User: The target is a Roadblock/LAMTOR2 domain-containing protein from Verrucomicrobiota.

Target sequence: MFENIELSELEERGFIGAIACSSNGTVIESTSDDLEVFGSVLSYISQVADMIGEPFGMDSIEEVHLESANTKAVCIPQEEECLGMLCHSRANVDEILGELLT

Starting nanobody, numbered sequentially: QVQLQESGGGVVGPGGSLRLACAFSGRTFRFYKTAWFRQTPGEERDFVAAIKWSGRSTSYGDFVEGRFTITRDNAKNTVNLQMNFLKPEDTADYYCAAESILGFPPSDVYWGQGTQVTVSS

Computed backbone of the complex, before any changes:
């Protein structure tokens, strides 16, 4: 059907999961049930990022990256939806995002 | 809800060209893979071409043989199929389709209503 990357391949590279939510926090799609809490905060992360960027003339924030010693989180806000992704710290987040989006 | 609307179909002579367009709306275009399929009566839908958001990841069905080019205009939320060197065998209903980039678990595939391409001999 469509060309799809294998989930197991991504997991070997440190991918944990991804979730898409509406601006009101409703889950649209998720790779697992464990992501609901992360999904529920994506719209809030997006709103805070917009507040931070507004005084600097940033028309829209494309990506928000959060990194800890063991985990990386990414929020990709769009006008009415947000995509969230979680990875282990060993992951090349930009590479994985590129394969999912590009 | 994802909505897809095809246009650009018509009647053309053998060796001719057509450009199909598909307008996407209702969800965030960037988060969807898009494709073209075709169908003749009584047959299953055949894969024609697929493209991801950036336009760098494309694939084609074997019967295309370099004659078709799929492109994506993210500013206009459209997917296009340039069809060159058309043959009578290309006569079919052409459908635009979209599927979430998170299609690892079962996800909905959204379909347009189709546009007829007829290549008269």
């Amino acid at each position: 059907m469509f060309e799809n990357i294998e989930l197991s391949e991504l997991e070997e590279r440190g991918f944990i999961g991804a979730i898409a939510c509406s601006s009101n926090g409703t889950v649209i799609e998720s790779t697992s049930d464990d992501l609901e809490v992360f999904g529920s905060v994506l719209s809030y992360i997006s709103q805070v990022a917009d507040m931070i960027g507004e005084p600097f003339g940033m028309d829209s924030i494309e990506e928000v990256h959060l990194e800890s010693a063991n985990t990386k989180a990414v929020c990709i806000p769009q006008e009415e939806e947000c995509l969230g992704m979680l990875c282990h710290s060993r992951a090349n987040v930009d590479e994985i995002l590129g394969e999912l989006l590009t | 809800q994802v909505q897809l609307q095809e246009s650009g179909g018509g009647v053309v002579g053998p060796g001719g060209s057509l450009r199909l367009a598909c307008a996407f709306s209702g969800r965030t275009f960037r988060f969807y893979k898009t494709a073209w399929f075709r169908q003749t009566p009584g047959e299953e839908r055949d894969f024609v071409a697929a493209i991801k958001w950036s336009g760098r990841s494309t694939s084609y069905g074997d019967f295309v043989e370099g004659r078709f080019t799929i492109t994506r205009d993210n500013a206009k939320n459209t997917v296009n199929l340039q069809m060159n060197f058309l043959k009578p065998e290309d006569t079919a209903d052409y459908y635009c389709a979209a599927e979430s980039i998170l299609g690892f678990p079962p996800s909905d595939v959204y379909w347009g209503q189709g546009t007829q391409v007829t290549v008269s001999s």

Expert: All structures and binding changes here are computed by a model, not measured.

User: True or false: a mutant with R30Y, F31L and L102F is predicted to outperform the starting nanobody.

Expert: False, it is predicted to underperform, and has no reliable pose. In the starting design, F31 in CDR1 packs against target Q78, E81, C82 and L83, L102 in CDR3 against target A18, I19, E29 and L83, and R30 only grazes the surface. Reshaping both hydrophobic side chains may spoil their fit around target L83.

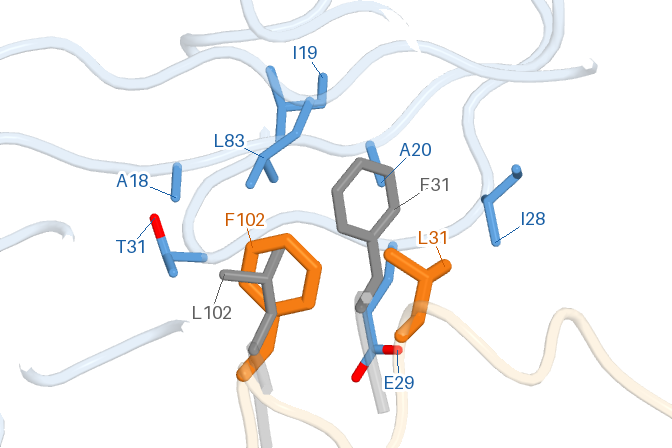
L102F and F31L near target A18, I19, E29 and L83, with old side chains gray, new ones orange and target residues blue. Dashes in these pictures mark polar contacts in a single prediction; a bond that most other predictions lack is treated as absent in the text.

User: What is the predicted binding consequence of T28S, Y32F and T34A?

Expert: Improvement. S28 keeps threonine's contacts with target Q78 and E81 and adds a backbone hydrogen bond to E81, while binder R27 gains a salt bridge to target E29. Positions 32 and 34 have little or no target contact either way. The smaller serine may let CDR1 settle closer, though its effect is not isolated. This mutant becomes the incumbent.

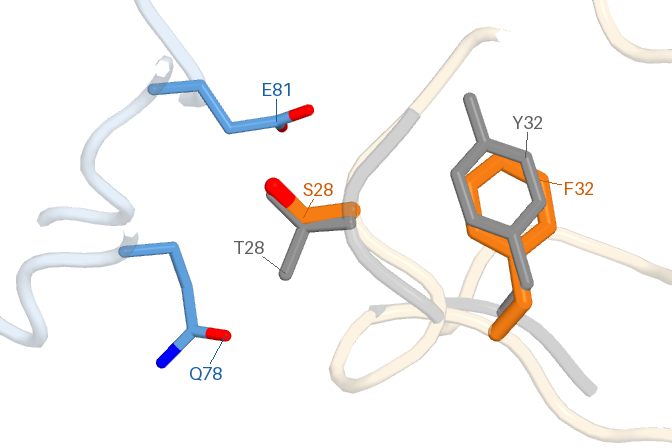
T28S and Y32F, with target Q78 and E81.

User: Is predicted binding preserved, improved or reduced following F31Q, A97L and S100G?

Expert: Greatly reduced, and the model cannot place the binder with confidence. Glutamine replaces a ring lying against target I76 and L83, glycine removes the hydroxyl that bonds to target E29, and leucine adds bulk beside target F2. Any of these could contribute.

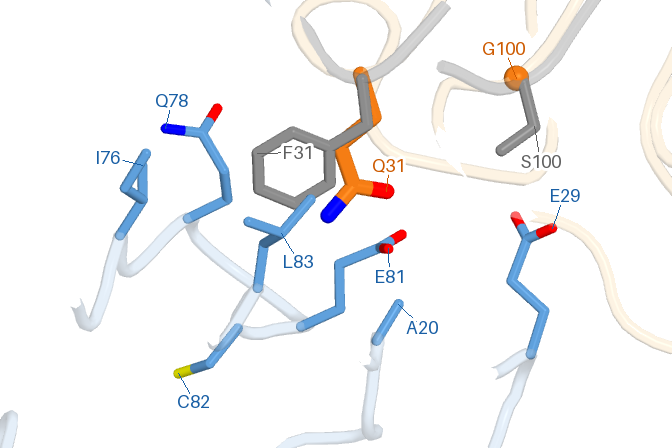
F31Q and S100G, laid onto the earlier pose, with target E29, I76, E81 and L83.

User: How should F31W, S54N and L102F rank against the incumbent in predicted binding?

Expert: Below it. Both larger rings reach target A20, and W31 hydrogen-bonds to target E81. However, binder R27 loses its salt bridge to E81, binder S28 stops packing on target Q78, and N54 in CDR2 lacks serine's contact with target T102. The extra bulk may displace CDR1, at a cost that new contacts, including a salt bridge from binder R30 to target E79, do not repay.

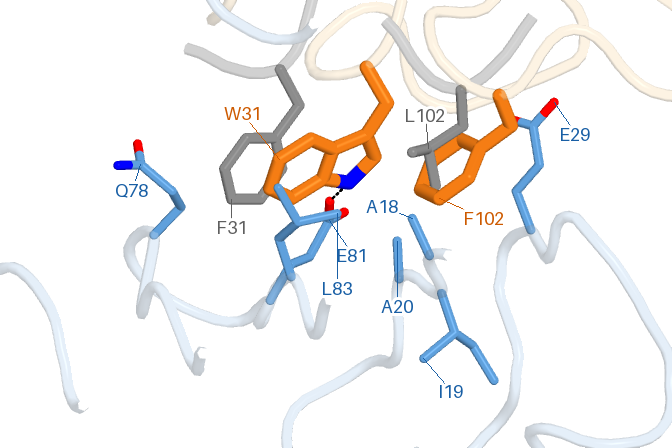
L102F and F31W, with target A18, I19, A20, E81 and L83.

User: Do S28A, A35R and E99I make the predicted association less stable?

Expert: Yes, much less stable, with no dependable pose. Alanine lacks the hydroxyl S28 offers to target E81. Binder A35 and E99 both rest against target F2, and a long, charged arginine at 35 plausibly crowds that ring.

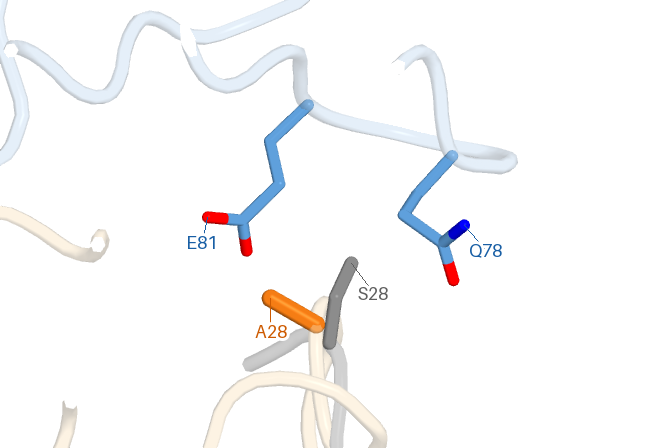
S28A, laid onto the earlier pose, with target Q78 and E81.

User: Which direction does predicted affinity move with S28K, K52Y and E99I?

Expert: Sharply downward, and the binding mode is uncertain. K52 in CDR2 hydrogen-bonds to the backbone of target E99 and T102, which a rigid tyrosine may struggle to match. Lysine at 28 complements target E81 in charge but may be too long for serine's place. E99I also alters a contact with target F2.

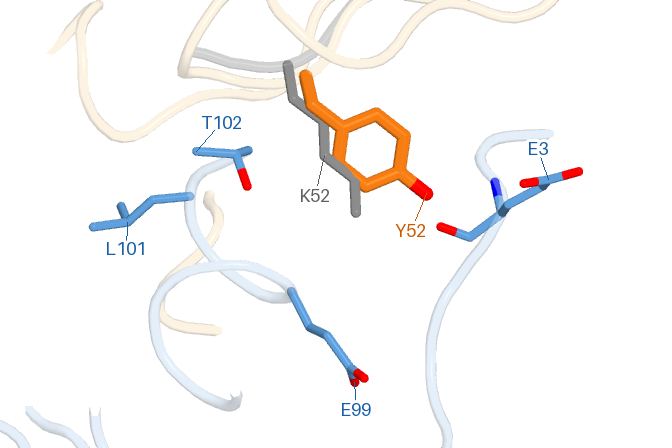
K52Y, laid onto the earlier pose, with target E3, E99, L101 and T102.

User: True or false: S54R, L102W and F104Y are expected to outperform the incumbent.

Expert: False, they are expected to underperform badly, with no convincing pose. F104 in CDR3 lies against target I5, L7, L10 and T31, a mostly nonpolar patch where a hydroxyl may be costly to bury. Tryptophan may overfill the L102 site, and arginine replaces a small residue beside target T102.

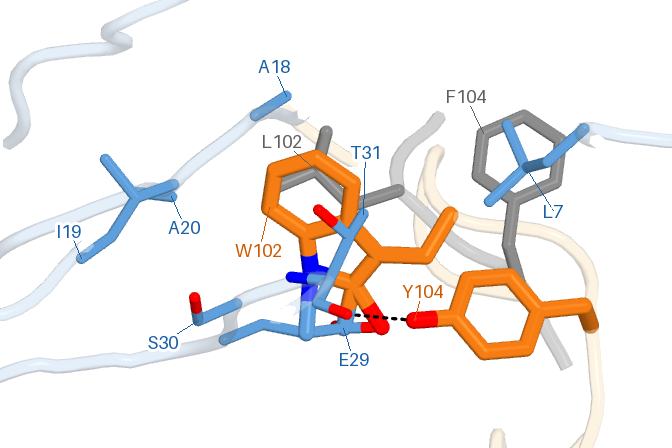
L102W and F104Y, with target L7, A18, I19, E29 and T31.

User: What verdict describes the computed effect of F31N, K33P and E99K on binding?

Expert: Decline. It is a large one, and the pose is unresolved. Asparagine cannot supply F31's broad hydrophobic face. K33 packs on target F2 and hydrogen-bonds to target N4, and proline removes that side chain while constraining the backbone. The effect of E99K, also beside target F2, cannot be separated out.

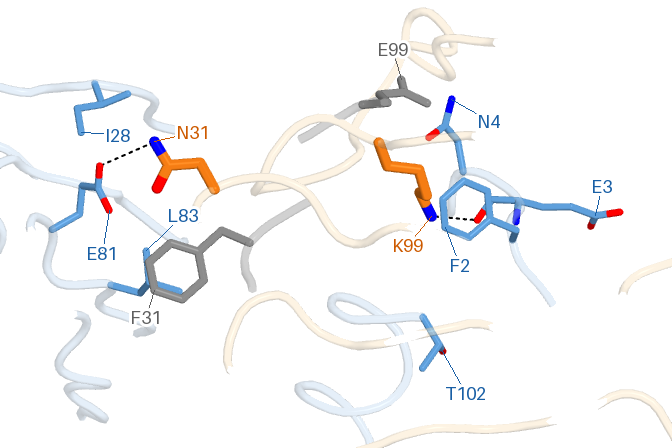
F31N and E99K, with target F2, E3, E81 and L83.

User: Do F31Y, I101W and V109T preserve, improve or reduce modelled binding?

Expert: They reduce it greatly, leaving no trustworthy pose. Binder I101 fits against target L83, L100 and L101, where tryptophan may be too big. The other mutations add polarity to hydrophobic contacts, those of F31 with target I76 and L83 and of V109 with target M1.

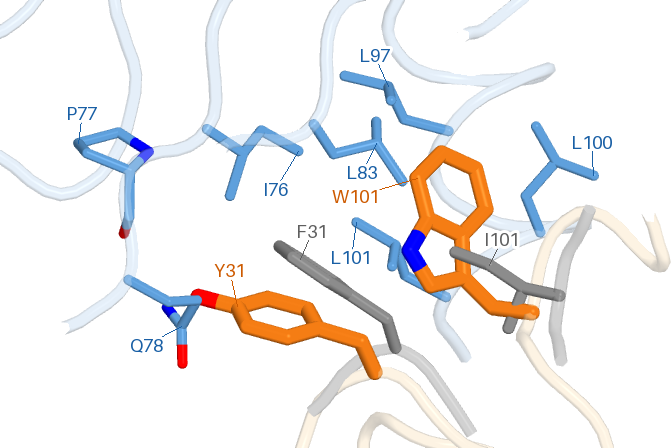
F31Y and I101W, laid onto the earlier pose, with target I76, L83, L100 and L101.

User: Where do the predictions rank R30H, F31Y and S54Y against the incumbent?

Expert: Far below it, without a settled pose. Rings replace R30, which packs on target Q78, and S54, which packs on target T102. Every F31 replacement so far belongs to a losing mutant, which suggests phenylalanine suits this site, although none comes alone.

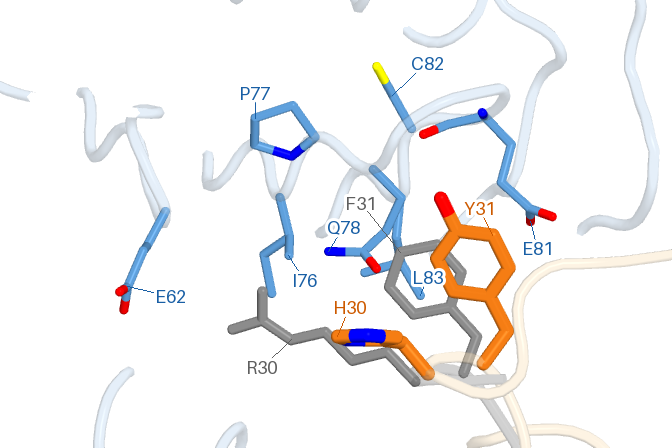
F31Y and R30H, laid onto the earlier pose, with target I76, Q78, E81 and L83.

User: Is the association expected to be less stable with K33P, E99K and G103N?

Expert: Yes, far less, and no clear pose emerges. With F31 intact, this mutant again changes two contacts with target F2 and removes K33's hydrogen bond to target N4. G103 has no steady contact, so backbone strain from P33 or N103 is one possible cause.

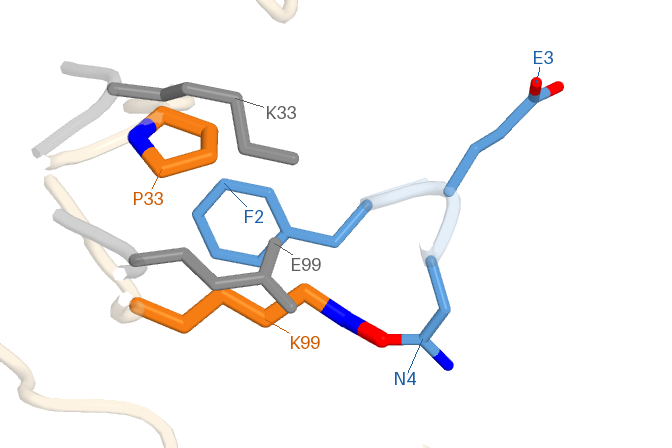
E99K and K33P, with target F2, E3 and N4.

User: Which way does computed affinity go with S28E, S57N and A97V?

Expert: Steeply downward, with the placement in doubt. Glutamate at 28 would put a negative charge beside target E81, where serine makes hydrogen bonds, so repulsion is a likely contributor. Binder S57 and A97 only brush target T102 and F2, respectively.

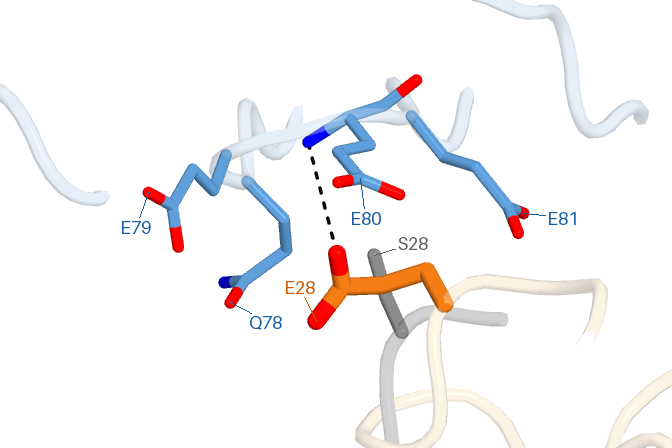
S28E, with target Q78, E79, E80 and E81.

User: True or false: R27L, R30L and L102I would beat the incumbent in predicted binding.

Expert: False, they fall far short and give no credible pose. Leucine cannot make R27's salt bridges to target E29 and E81, and removing both arginines probably weakens attraction to this acidic surface. Isoleucine branches closer to the backbone than leucine and may fit less well against target A18 and I19.

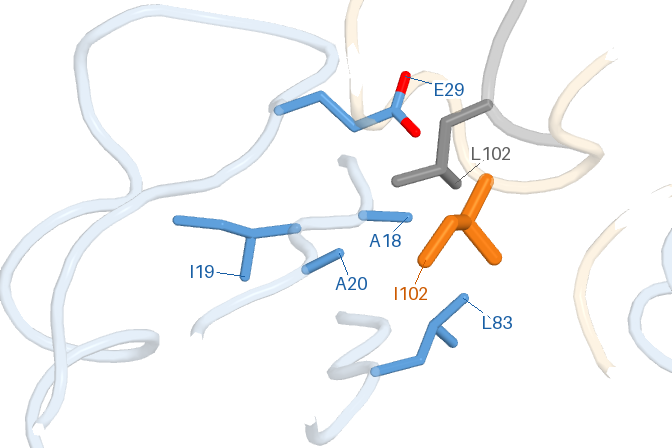
L102I, laid onto the earlier pose, with target A18, I19, E29 and L83.

User: What do L102F, F104P and V109D do to predicted binding?

Expert: Decline. The drop is large and the pose unreliable. Proline removes the ring covering target I5, L7 and L10, aspartate brings charge to a contact with target M1, and L102 is enlarged again. Together they probably undo much of CDR3's hydrophobic packing.

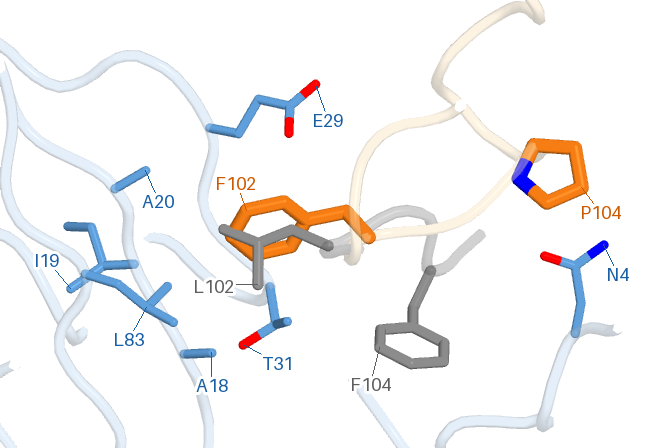
L102F and F104P, with target N4, A18, I19, T31 and L83.

User: Is modelled binding preserved, improved or reduced following K33A, R56D and E99K?

Expert: Improved. K99 keeps the packing on target F2 and adds a salt bridge to target E3, where glutamate offered a like charge. A33 gives up the hydrogen bond to target N4 but packs on target F2 and L101, and binder G103 now bonds to N4 through backbone. Position 56 has no steady contact either way. The earlier losses with E99K may therefore reflect its companions, including K33P both times. This is the new incumbent.

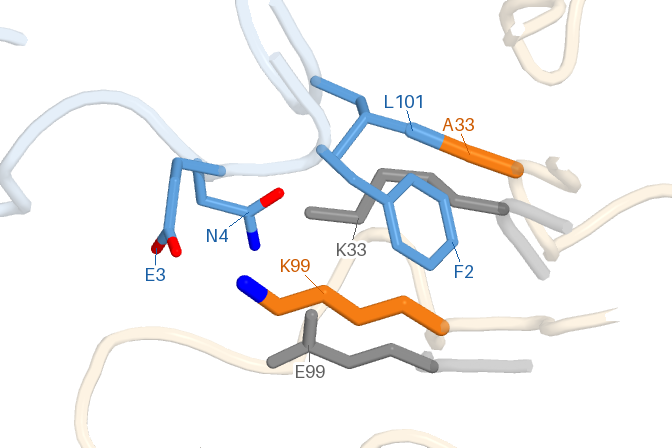
E99K and K33A, with target F2, E3, N4 and L101.

User: How should R30T, A34Y and F104S rank against the incumbent in computed binding?

Expert: Far below it. F104 packs on target L7, L10, T31 and L100, whereas serine only skims target N4, and binder G103 loses its bond to N4. T30 gains a hydrogen bond to target Q78, and position 34 still just grazes target F2. The uncovered hydrophobic patch is the likeliest cause.

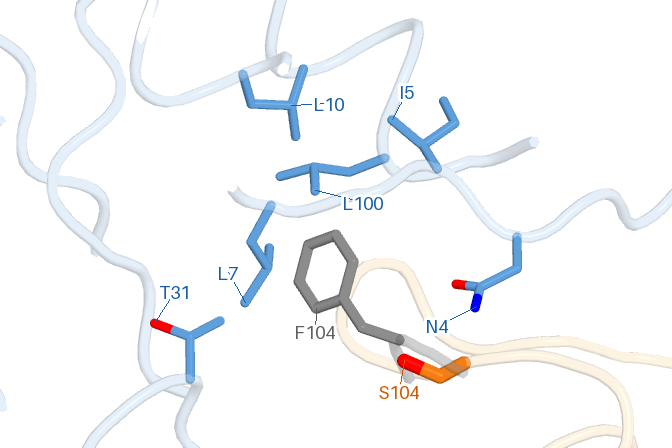
F104S, with target L7, L10, T31 and L100.

User: Do G103S, P105D and S107D make the modelled association less stable?

Expert: No, it becomes more stable, though the contacts do not explain why. S103 loses glycine's bond to target N4, neither new aspartate has a steady contact, and binder D108 sits near the like-charged target E29. Packing shifts, with binder L102 taking over target T31 from F104 and binder A97 meeting target F2. This mutant takes over as incumbent.

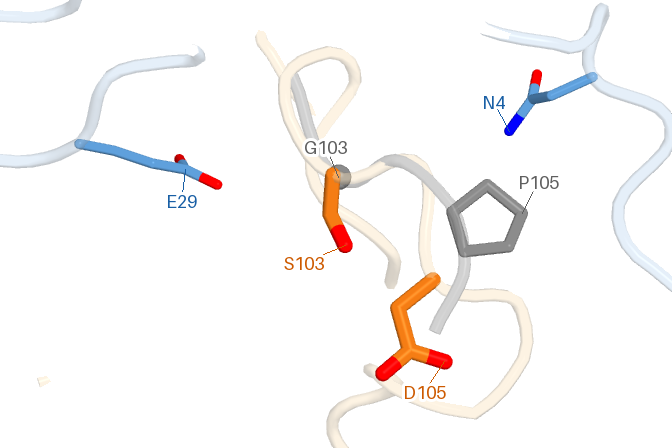
G103S and P105D, with target N4 and E29.

User: Which direction does expected affinity move with F29L, I101V and V109I?

Expert: Downward. I101 touches target L83, L100 and L101, while the shorter valine reaches only L101, which may account for the loss. Binder position 29 has no steady contact either way, and I109 packs on target F2 as valine does.

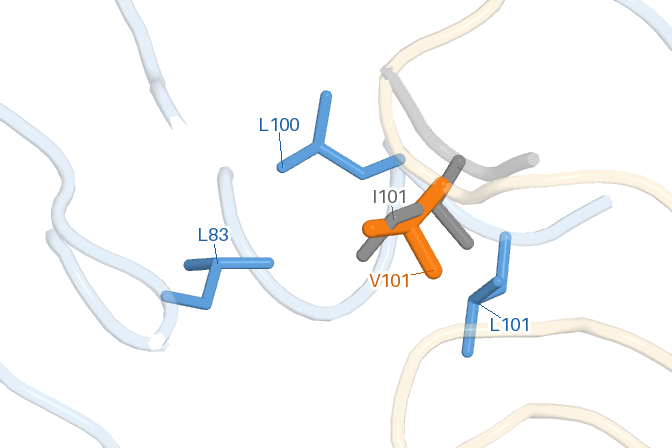
I101V, with target L83, L100 and L101.

User: True or false: F29L, S54N and V109I are predicted to outperform the incumbent.

Expert: True. S54 has no steady contact in the incumbent, whereas N54 packs on target L97 and hydrogen-bonds to its backbone, as does binder W53. Binder I101 loses target L100 and L101 but keeps L83, and positions 29 and 109 behave as before. Against the previous mutant, the advantage lies in adding N54, keeping I101, or both. N54 finds no partner alongside F31W and L102F, so its value probably depends on context. These mutations are kept.

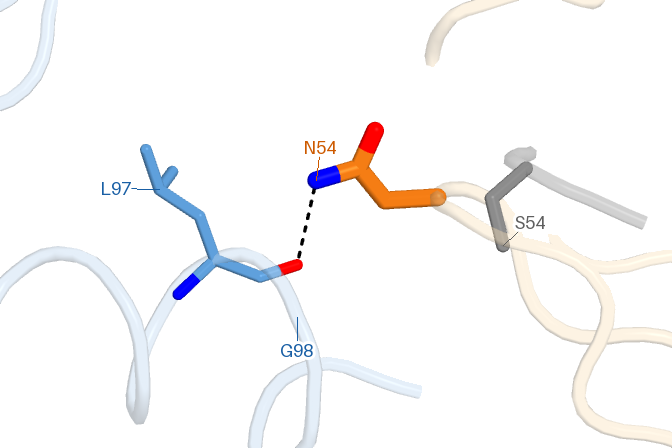
S54N, with the old binder laid onto the new pose, beside target L97 and G98.

User: Which design is best overall, and what does this target want from a binder?

Expert: That last mutant is best, with a confidently modelled interface and far better predicted binding than the start. It carries T28S, F29L, Y32F, K33A, T34A, S54N, R56D, E99K, G103S, P105D, S107D and V109I.

Final sequence: QVQLQESGGGVVGPGGSLRLACAFSGRSLRFFAAAWFRQTPGEERDFVAAIKWNGDSTSYGDFVEGRFTITRDNAKNTVNLQMNFLKPEDTADYYCAAKSILSFDPDDIYWGQGTQVTVSS

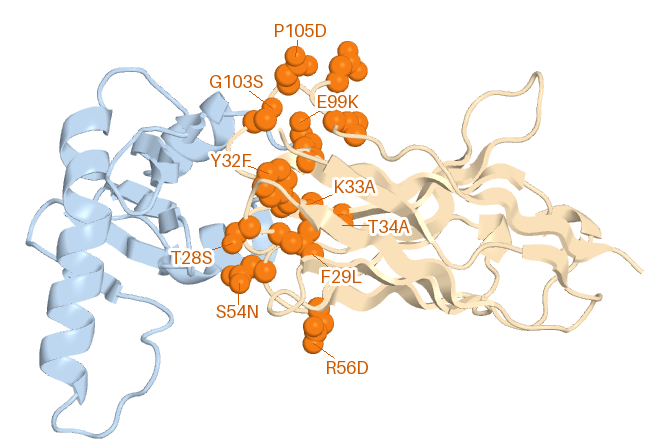
The final complex, with the target pale blue, the binder pale orange and side chains that differ from the start as orange spheres.

Expert: Since the mutations come in groups, single-position lessons are inferences. The predictions favor keeping the binder's hydrophobic anchors at their original size: F31 against target I76 and L83, I101 against L83, L102 against A18, I19 and A20, and F104 against L7 and L10. Around target F2, they favor small alanines at binder positions 33, 35 and 97, with K99 and I109 alongside.

At the polar edges, they favor binder R27 pairing with target E29 and E81, R30 near E63 and Q78, a small S28 bonding to E81, and S100 bonding to E29. In CDR2, K52 pairs with target E3, and K52, W53 and N54 hydrogen-bond to the backbone of the target's C-terminal stretch.

They disfavor enlarging, shrinking or adding polarity to the anchors, proline at binder position 33 or 104, stripping CDR1 of its arginines, and negative charge facing target E81. Aspartates appear tolerated at binder positions 56, 105 and 107, which make no steady contact with the target.